# A nanobody interface with a guanylate kinase-like protein

The target is a guanylate kinase-like domain-containing protein from a Patescibacteria bacterium: MRLLISLSGRTGTQKDEILCELQRLTGVTRFARGETTKSIRHSDVRNVSWSHTKAAYEAMKTRGSFLWSTRYAGNDYGMSIDSLEFALANGRDELVIGLTSIVPSVAEQLQEAAESMKGGPVWYMPFYVLSAHESLMRRRWSTGLLYKDRRTPERLFEEKSWYQEARNSPVCFQFVRNNVSPEHTARRILHRLGIQPLS

The starting binder is this nanobody: EVQLVESGGGLVQAGGSLRLSCAASGFTFSPAFFYWYRQAPGKEREWVAAINLLGRTQYADSVKGRFTISRDNSKNTVYLQMNSLKPEDTAVYYCNVQTATNVRDPQDYWGQGTQVTVSS

Computed backbone of the complex, before any changes:
Amino acid sequence: MRLLISLSGRTGTQKDEILCELQRLTGVTRFARGETTKSIRHSDVRNVSWSHTKAAYEAMKTRGSFLWSTRYAGNDYGMSIDSLEFALANGRDELVIGLTSIVPSVAEQLQEAAESMKGGPVWYMPFYVLSAHESLMRRRWSTGLLYKDRRTPERLFEEKSWYQEARNSPVCFQFVRNNVSPEHTARRILHRLGIQPLS
Amino acid sequence: EVQLVESGGGLVQAGGSLRLSCAASGFTFSPAFFYWYRQAPGKEREWVAAINLLGRTQYADSVKGRFTISRDNSKNTVYLQMNSLKPEDTAVYYCNVQTATNVRDPQDYWGQGTQVTVSS
């Protein structure tokens, strides 16, 4: 079985910590590594993203190295086709789990790329991690209404639409709350997929 | 005990149709992923179709547009509707559930298979 699990969510949802717990609980070492111009901050998952200078990232983009590339909050984000193929290339073995983090708008491209891989089915399973704010606001939102917070810093403004983008996406995001711990959230994801954790 | 029981196989003329069923029992909860495989005499077992917990489907190129996989979660049953059958579709068809009860000890459950024979 080949799975690609993606996490999406606004800043402050601890999605990188959840990815780290998914790695620990499954023992997988195969990330579909992202490329970014964002500086590596306190992240527990070293192979989820690689940081580049803006010049190096642009050189990769000019060479056509990216499956997808996007920009938000002053940083670039992308994924190479080689990174996806590496994460999912083990076509003869029992279980392969690829892990990645994405913005919701690229999920359809990622699903198409994963499902186009040779060697049998690849399941793309996208998850959206709700922020505390998004969880509280669900009662007040109507279908198609985007929330705009005038006090949100510019770099976070672009994230306000991500819940609606995930909700309206044709790839059928699964929504989870991180309301206890990253470990608890990772265990819920694995339970949803019928995967027993290592410990 | 986990059991997968296939049914609906038989002899059919080319251009005909069959519907296979696979009843799953003994699972604590509905399997996330169901698969159909087939094995012709003297050949390797090959993947045919798959369906996930959300109802998304995938097909081998050899059966696209002719075969349709579906599931009924209330019955823990998966179906394979086979239309426009060809002699090369002749095989034993196997229902399969692939679970990851542990990434170091994954569980594959197989039915005993149902024979499909397509005559010219």

The target site combines strand residues (Met1, Leu95, Trp123, Met125), helix residues (Thr26, Gln111, Glu115, Leu193) and loops around Pro121 and Ile195. Each chain is numbered sequentially, without an antibody numbering scheme. Nothing here is measured: all structures and binding outcomes are computed.

Every edit is in the binder. Each variant is built on, and compared with, the current lead, meaning the best design so far.

## The binding loops, CDR1 to CDR3

Q: What do p.Arg56Glu, p.Ala100Leu and p.Thr101Ala do? Arg56 hydrogen-bonds to target Gln111 and forms a salt bridge with Glu115. Ala100 meets target Leu95, Ile195 and Gln196, the last of which Thr101 grazes.

A: Predicted binding is greatly reduced, and no reliable complex emerges. Glu56 may repel target Glu115, though that edit is not isolated.

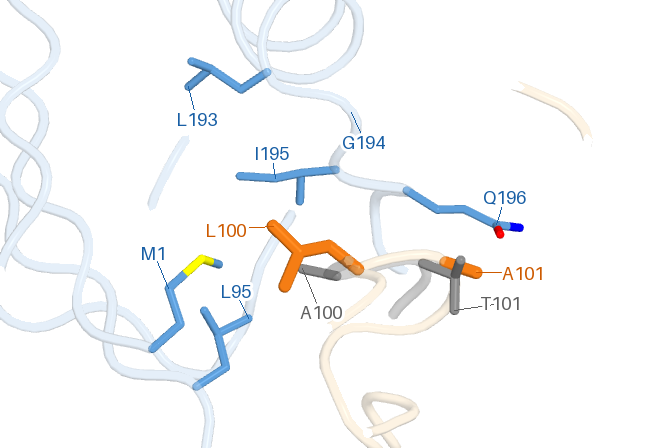
Edits p.Ala100Leu and p.Thr101Ala near target Leu95, Ile195 and Gln196, with old side chains gray, new ones orange and target residues blue. These views use one predicted model apiece and draw its polar contacts as dashes; some don't hold up in repeat predictions, and the text doesn't count them.

Q: How about p.Phe29Tyr, p.Phe33Met and p.Arg56Asn? Phe29 touches target His191, Phe33 rests against target Met1, Trp123 and Met125, and Arg56 supplies the salt bridge.

A: This variant comes out far behind in the prediction, with its placement uncertain. Losing an aromatic ring and a charge pair together could be responsible.

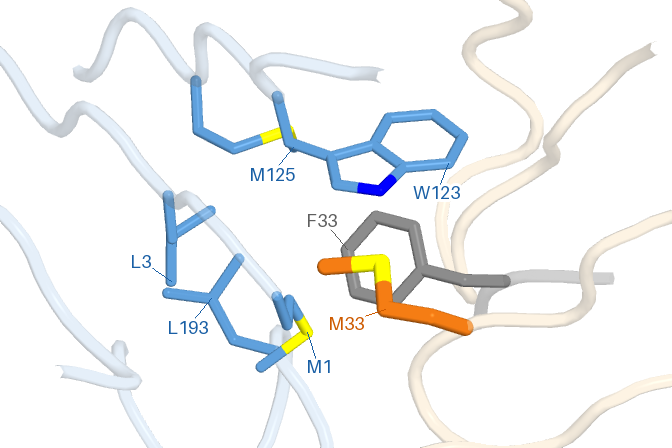
Edit p.Phe33Met beside target Met1, Trp123 and Met125.

Q: What if p.Arg56Asn comes with p.Thr101Ala and p.Val103Ile? Arg56 and Thr101 sit as before, while Val103 contacts target Thr26 and Leu95.

A: The predicted effect is strongly negative, again without a dependable structure. Asn56 is common to this variant and the previous one, making it a suspect, though an unproven one.

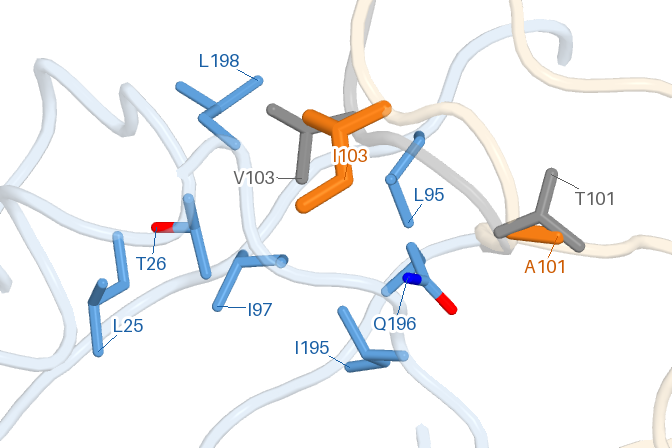
Edits p.Val103Ile and p.Thr101Ala near target Thr26, Leu95 and Gln196.

Q: What follows from p.Pro31Ile, p.Ala100Leu and p.Gln107Leu? Ala100 lies against target Leu95 and Ile195, with a backbone hydrogen bond to Gln196. Pro31 and Gln107 have no consistent partner.

A: Predicted binding is improved, and all three edits enter the current lead. Ile31 reaches target Gly194, Leu100 adds target Met1 but loses the backbone bond, and Leu107 still lacks a steady contact. Elsewhere, Phe29 leaves target His191 and Arg56 loosens from target Glu115. Added nonpolar contact may explain the gain, but no single edit can be credited.

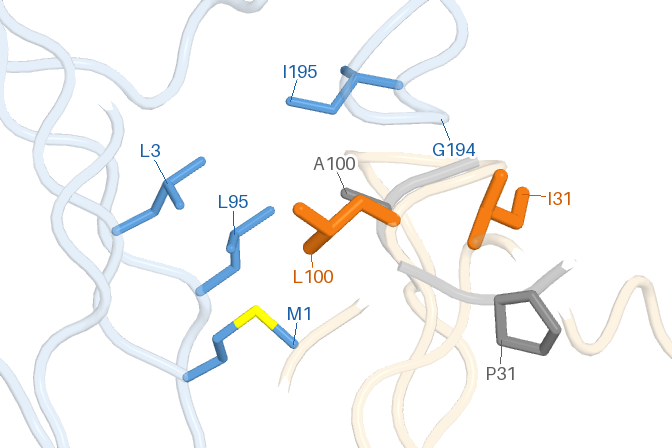
Edits p.Ala100Leu and p.Pro31Ile with target Met1, Leu95, Gly194 and Ile195.

Q: How do p.Gln58His, p.Leu100Pro and p.Arg104Leu fare? Gln58 touches target Glu115, Pro121 and Trp123 and hydrogen-bonds to the Val122 backbone. Leu100 covers target Met1, Leu95 and Ile195, and Arg104 leans on target Leu198.

A: They are predicted to be very harmful, leaving no trustworthy binding geometry. Histidine might miss the hydrogen bond, or proline might distort CDR3.

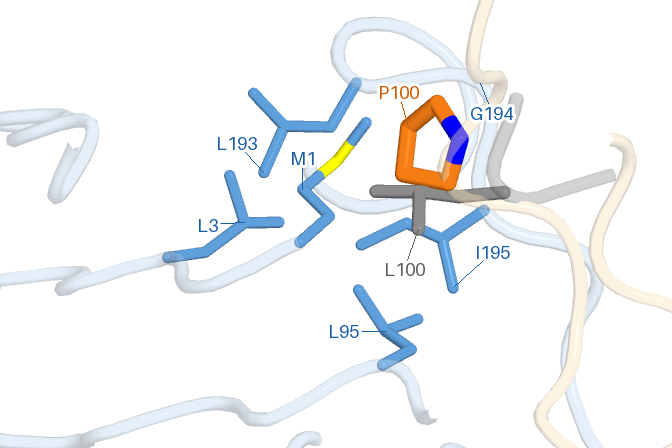
Edit p.Leu100Pro facing target Met1, Leu95 and Ile195.

Q: And p.Phe33Leu with p.Arg56Phe? Phe33 retains target Met1, Trp123 and Met125, while Arg56 now only brushes target Gln111 and Trp123.

A: The pair is predicted to be highly deleterious, and the complex is unresolved. Leucine may not replace a flat ring, and phenylalanine may suit the polar surroundings of position 56 poorly.

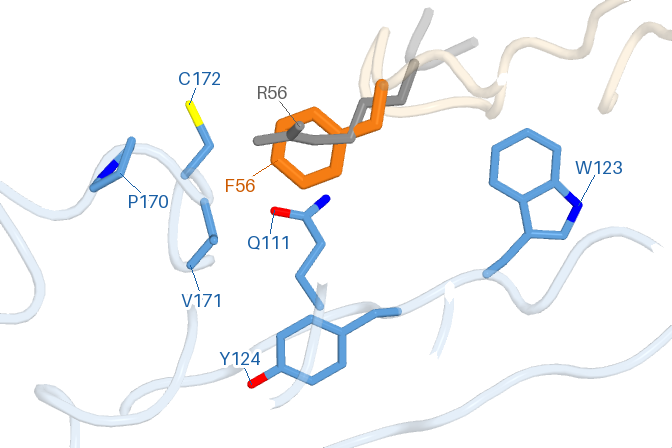
Edit p.Arg56Phe near target Gln111 and Trp123.

## Along the target's C-terminal stretch

Q: What does p.Leu53Asp do alone? Leu53, in CDR2, sits against target Leu193.

A: Predicted binding is sharply reduced. No convincing arrangement remains to inspect, but putting a charge against a nonpolar side chain probably costs hydration without offering a partner.

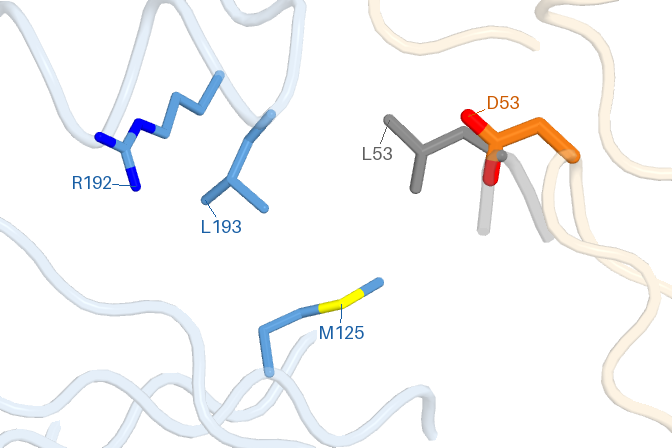
Edit p.Leu53Asp beside target Met125, Arg192 and Leu193.

Q: What about p.Arg104Lys, where the CDR3 arginine lies along target Leu198?

A: It is predicted to be neutral and is not kept. Lysine makes the same contact, suggesting that either side chain's hydrocarbon stem can serve.

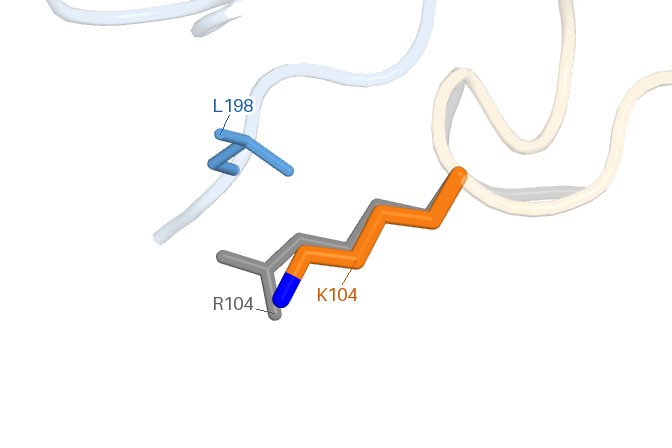
Edit p.Arg104Lys next to target Leu198.

Q: What happens with p.Leu53Pro, p.Arg56Tyr and p.Arg104Ala? Leu53 and Arg104 touch target Leu193 and Leu198 respectively, and Arg56 skims target Gln111 and Trp123.

A: The variant falls far behind in the prediction and cannot be placed reliably. Shortening two contacting side chains may contribute, as may proline's constraint on CDR2 or the new ring at 56.

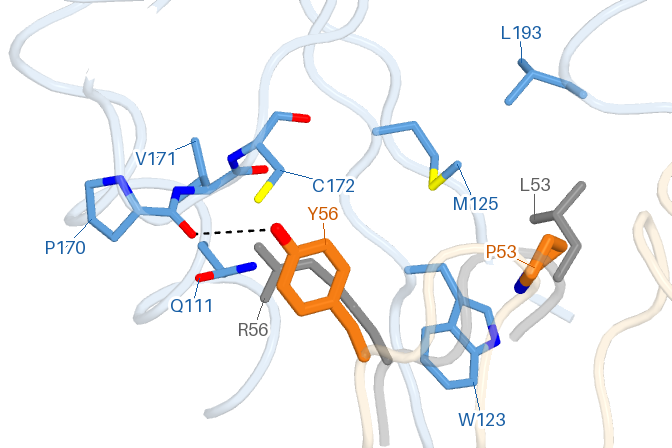
Edits p.Arg56Tyr and p.Leu53Pro near target Gln111, Trp123 and Leu193.

Q: How does p.Leu53Ile fare, changing the shape of the side chain on target Leu193?

A: The predicted effect is negative, though milder than with aspartate. Ile53 still meets target Leu193, so the contacts do not explain the loss. Branching nearer the backbone may fit less well.

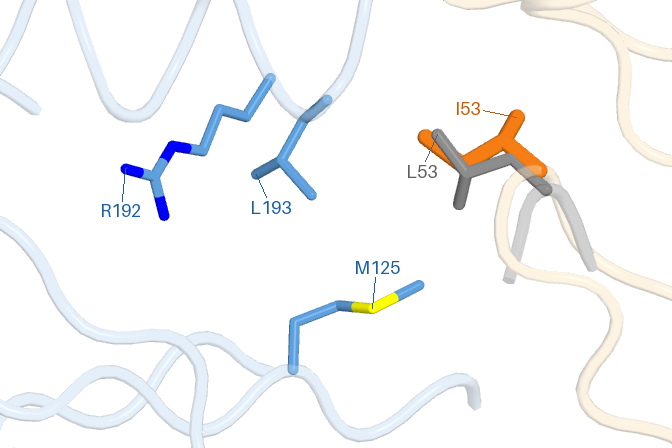
Edit p.Leu53Ile with target Met125, Arg192 and Leu193.

Q: What comes of p.Ile51Ser, p.Leu100Phe and p.Thr101Ile? Ile51 grazes target Trp123, Leu100 meets target Met1, Leu95 and Ile195, and Thr101 shares a backbone hydrogen bond with target Gln196.

A: Together they are predicted to be harmful. Ser51 keeps its glancing contact, but Phe100 leaves the nonpolar patch and Ile101 loses the hydrogen bond. The ring may be too bulky, displacing CDR3.

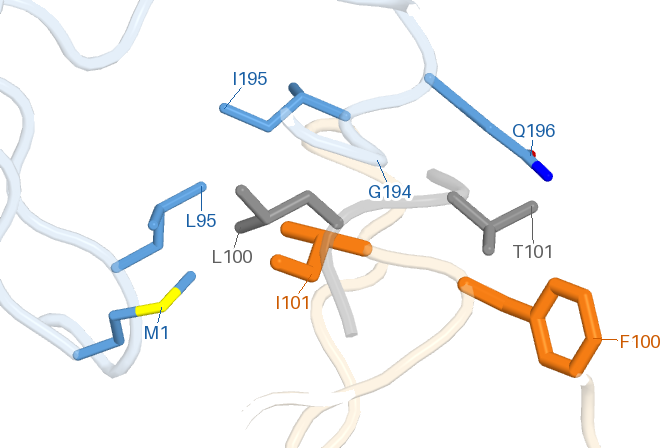
Edits p.Leu100Phe and p.Thr101Ile near target Leu95, Ile195 and Gln196, with the old binder laid onto the new pose.

## The face around target Trp123 and Met125

Q: What do p.Phe33Arg and p.Tyr35Trp do in CDR1? Phe33 contacts target Met1, Trp123 and Met125, while Tyr35 rests on target Pro121 and hydrogen-bonds to Trp123.

A: The prediction puts this pair far behind, with no credible complex. Arginine brings charge to a nonpolar patch and tryptophan lacks tyrosine's hydroxyl, so either could be responsible.

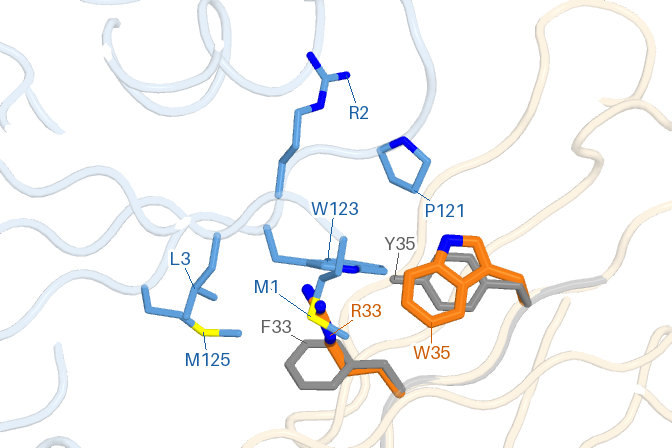
Edits p.Phe33Arg and p.Tyr35Trp near target Met1, Pro121 and Trp123, with the variant laid onto the earlier design's pose.

Q: What about p.Leu54Phe? Leu54, in CDR2, only just reaches target Met125 and Gln174.

A: The edit is predicted to be beneficial and joins the current lead. Phe54 settles against both residues and also target Leu193. The larger ring probably covers surface that leucine leaves open.

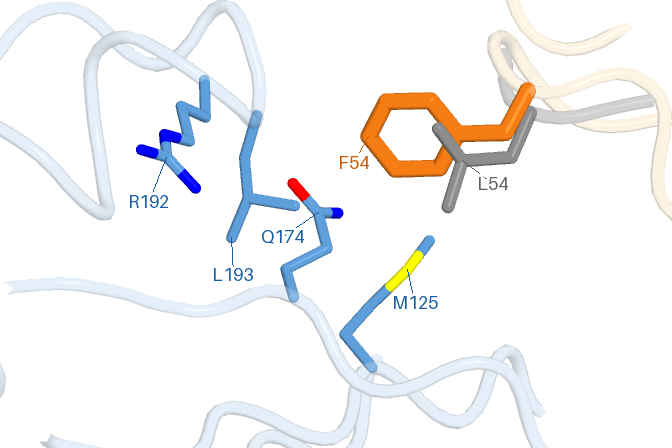
Edit p.Leu54Phe among target Met125, Gln174 and Leu193.

Q: How do p.Tyr35Asn and p.Asn52Thr fare? Both original residues engage target Trp123, and Tyr35 also covers target Pro121.

A: Predicted binding is much reduced, and the binder's position is uncertain. Asn35 is probably too short to reproduce tyrosine's contacts, although Thr52 may contribute.

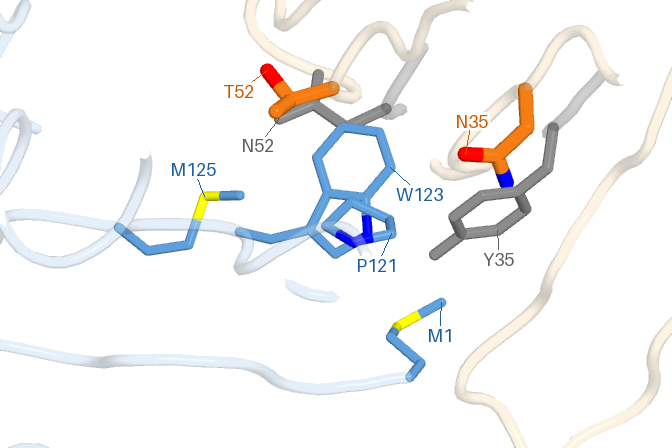
Edits p.Asn52Thr and p.Tyr35Asn beside target Pro121 and Trp123.

## CDR3 and the target loop around Ile195

Q: What follows from p.Thr57Asn and p.Val103Leu? Thr57 brushes target Trp123, and Val103 touches target Thr26, Leu95 and Leu198.

A: The variant comes out ahead in the prediction and becomes the current lead. Leu103 keeps target Thr26 and Leu198 and trades Leu95 for Ile195, while Asn57 has no consistent partner. Leucine's reach may help, but the edits are not tested separately.

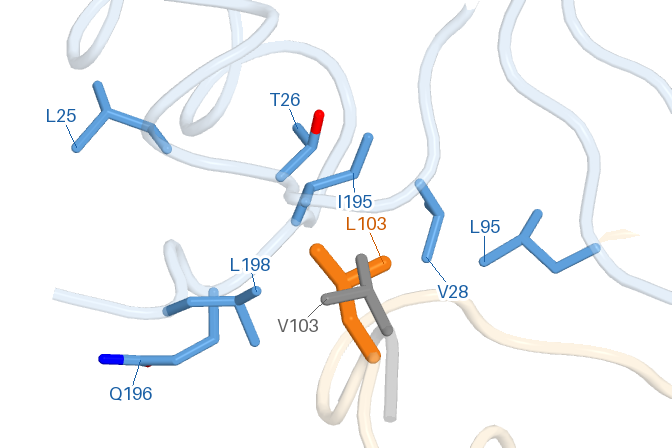
Edit p.Val103Leu among target Thr26, Leu95, Ile195 and Leu198.

Q: What about p.Arg56Gln, p.Leu100Gly and p.Thr101Ala? Arg56 again bonds to target Gln111 and Glu115. Leu100 covers target Met1, Leu95 and Ile195, and Thr101 makes backbone hydrogen bonds with target Gly194 and Gln196.

A: Predicted binding is essentially unchanged, and the current lead stays. Those interactions fade, but Gly100 bonds to the target's Gln196 backbone, Gln98 bonds to its Met1 backbone, and Phe33 and Pro106 gain target Leu3 and Leu95 respectively. These gains may offset the losses.

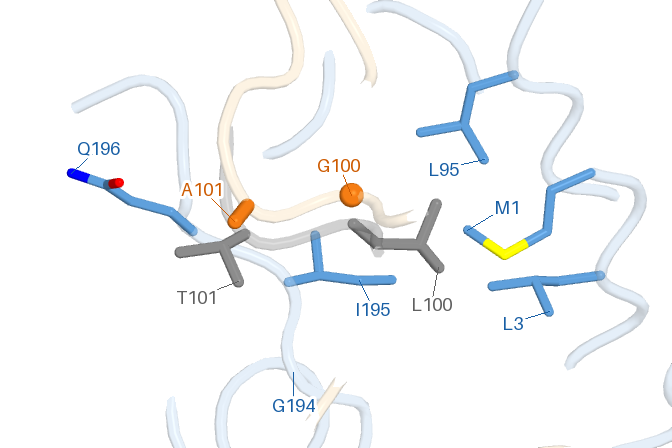
Edits p.Leu100Gly and p.Thr101Ala near target Met1, Leu95 and Gln196.

Q: What do p.Tyr35Ile, p.Asn52Ser and p.Thr101Arg do? Tyr35 engages target Pro121 and Trp123, Asn52 touches that same tryptophan, and Thr101 bonds to target Gly194 and Gln196.

A: Their predicted effect is strongly negative. Ile35 keeps target Pro121 and Ser52 keeps target Trp123, but the hydrogen bonds from 35 and 101 disappear. Since the previous variant tolerates losing those at 101, the missing tyrosine is a plausible cause.

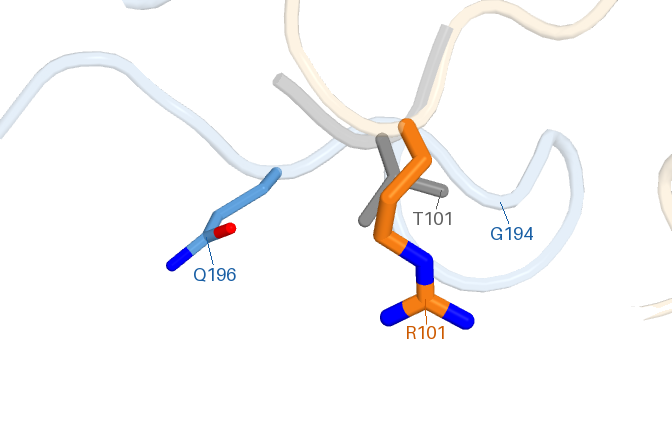
Edit p.Thr101Arg beside target Gly194 and Gln196.

Q: What does p.Thr101Ala do alone, given the threonine's backbone bonds to target Gly194 and Gln196?

A: It is predicted to be harmless, but is not carried forward. Ala101 keeps the bond to target Gly194, suggesting that the threonine side chain matters little.

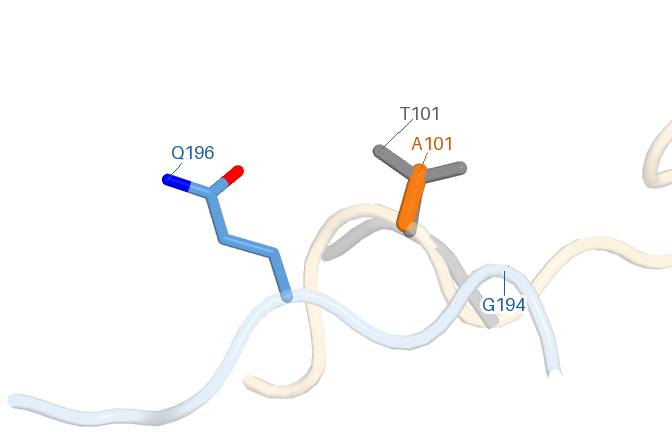
Edit p.Thr101Ala beside target Gly194 and Gln196.

## The interface as a whole

The best design carries p.Pro31Ile, p.Leu54Phe, p.Thr57Asn, p.Ala100Leu, p.Val103Leu and p.Gln107Leu. It comes out far ahead of the start in the prediction, with a confidently modelled interface.

Its sequence is: EVQLVESGGGLVQAGGSLRLSCAASGFTFSIAFFYWYRQAPGKEREWVAAINLFGRNQYADSVKGRFTISRDNSKNTVYLQMNSLKPEDTAVYYCNVQTLTNLRDPLDYWGQGTQVTVSS

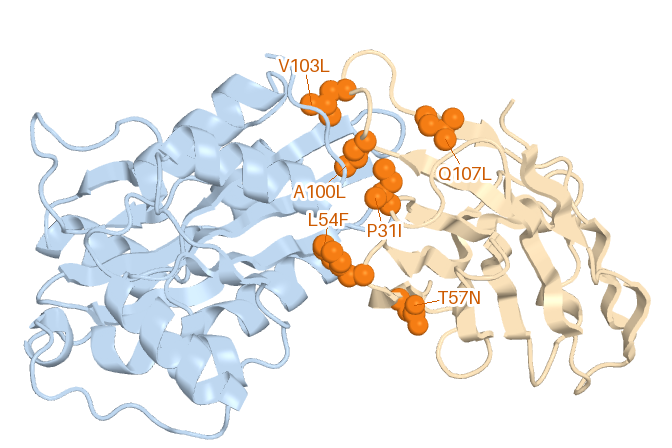
The final complex, with the target pale blue, the binder pale orange and side chains that differ from the start as orange spheres.

The predictions favor aromatic and nonpolar cover over the target's Met1, Pro121, Trp123, Met125 and Leu193. On the binder, that means Phe33, Tyr35 with its hydrogen bond, Leu53 and Phe54, supported by polar Asn52 and Gln58. Single edits establish the predicted preferences at 53 and 54, while the others rest on combined edits.

In CDR3, the predictions favor variants with leucines at 100 and 103 and backbone hydrogen bonding to the target loop. Ala101 and Lys104 are tolerated. Arg56 complements target Gln111 and Glu115, although Gln56 together with Gly100 and Ala101 does about as well.

The predictions argue most directly against aspartate or isoleucine at 53. With less certainty, they also disfavor replacing Phe33 or Tyr35, putting proline or phenylalanine at 100, and placing glutamate, asparagine or an aromatic ring at 56.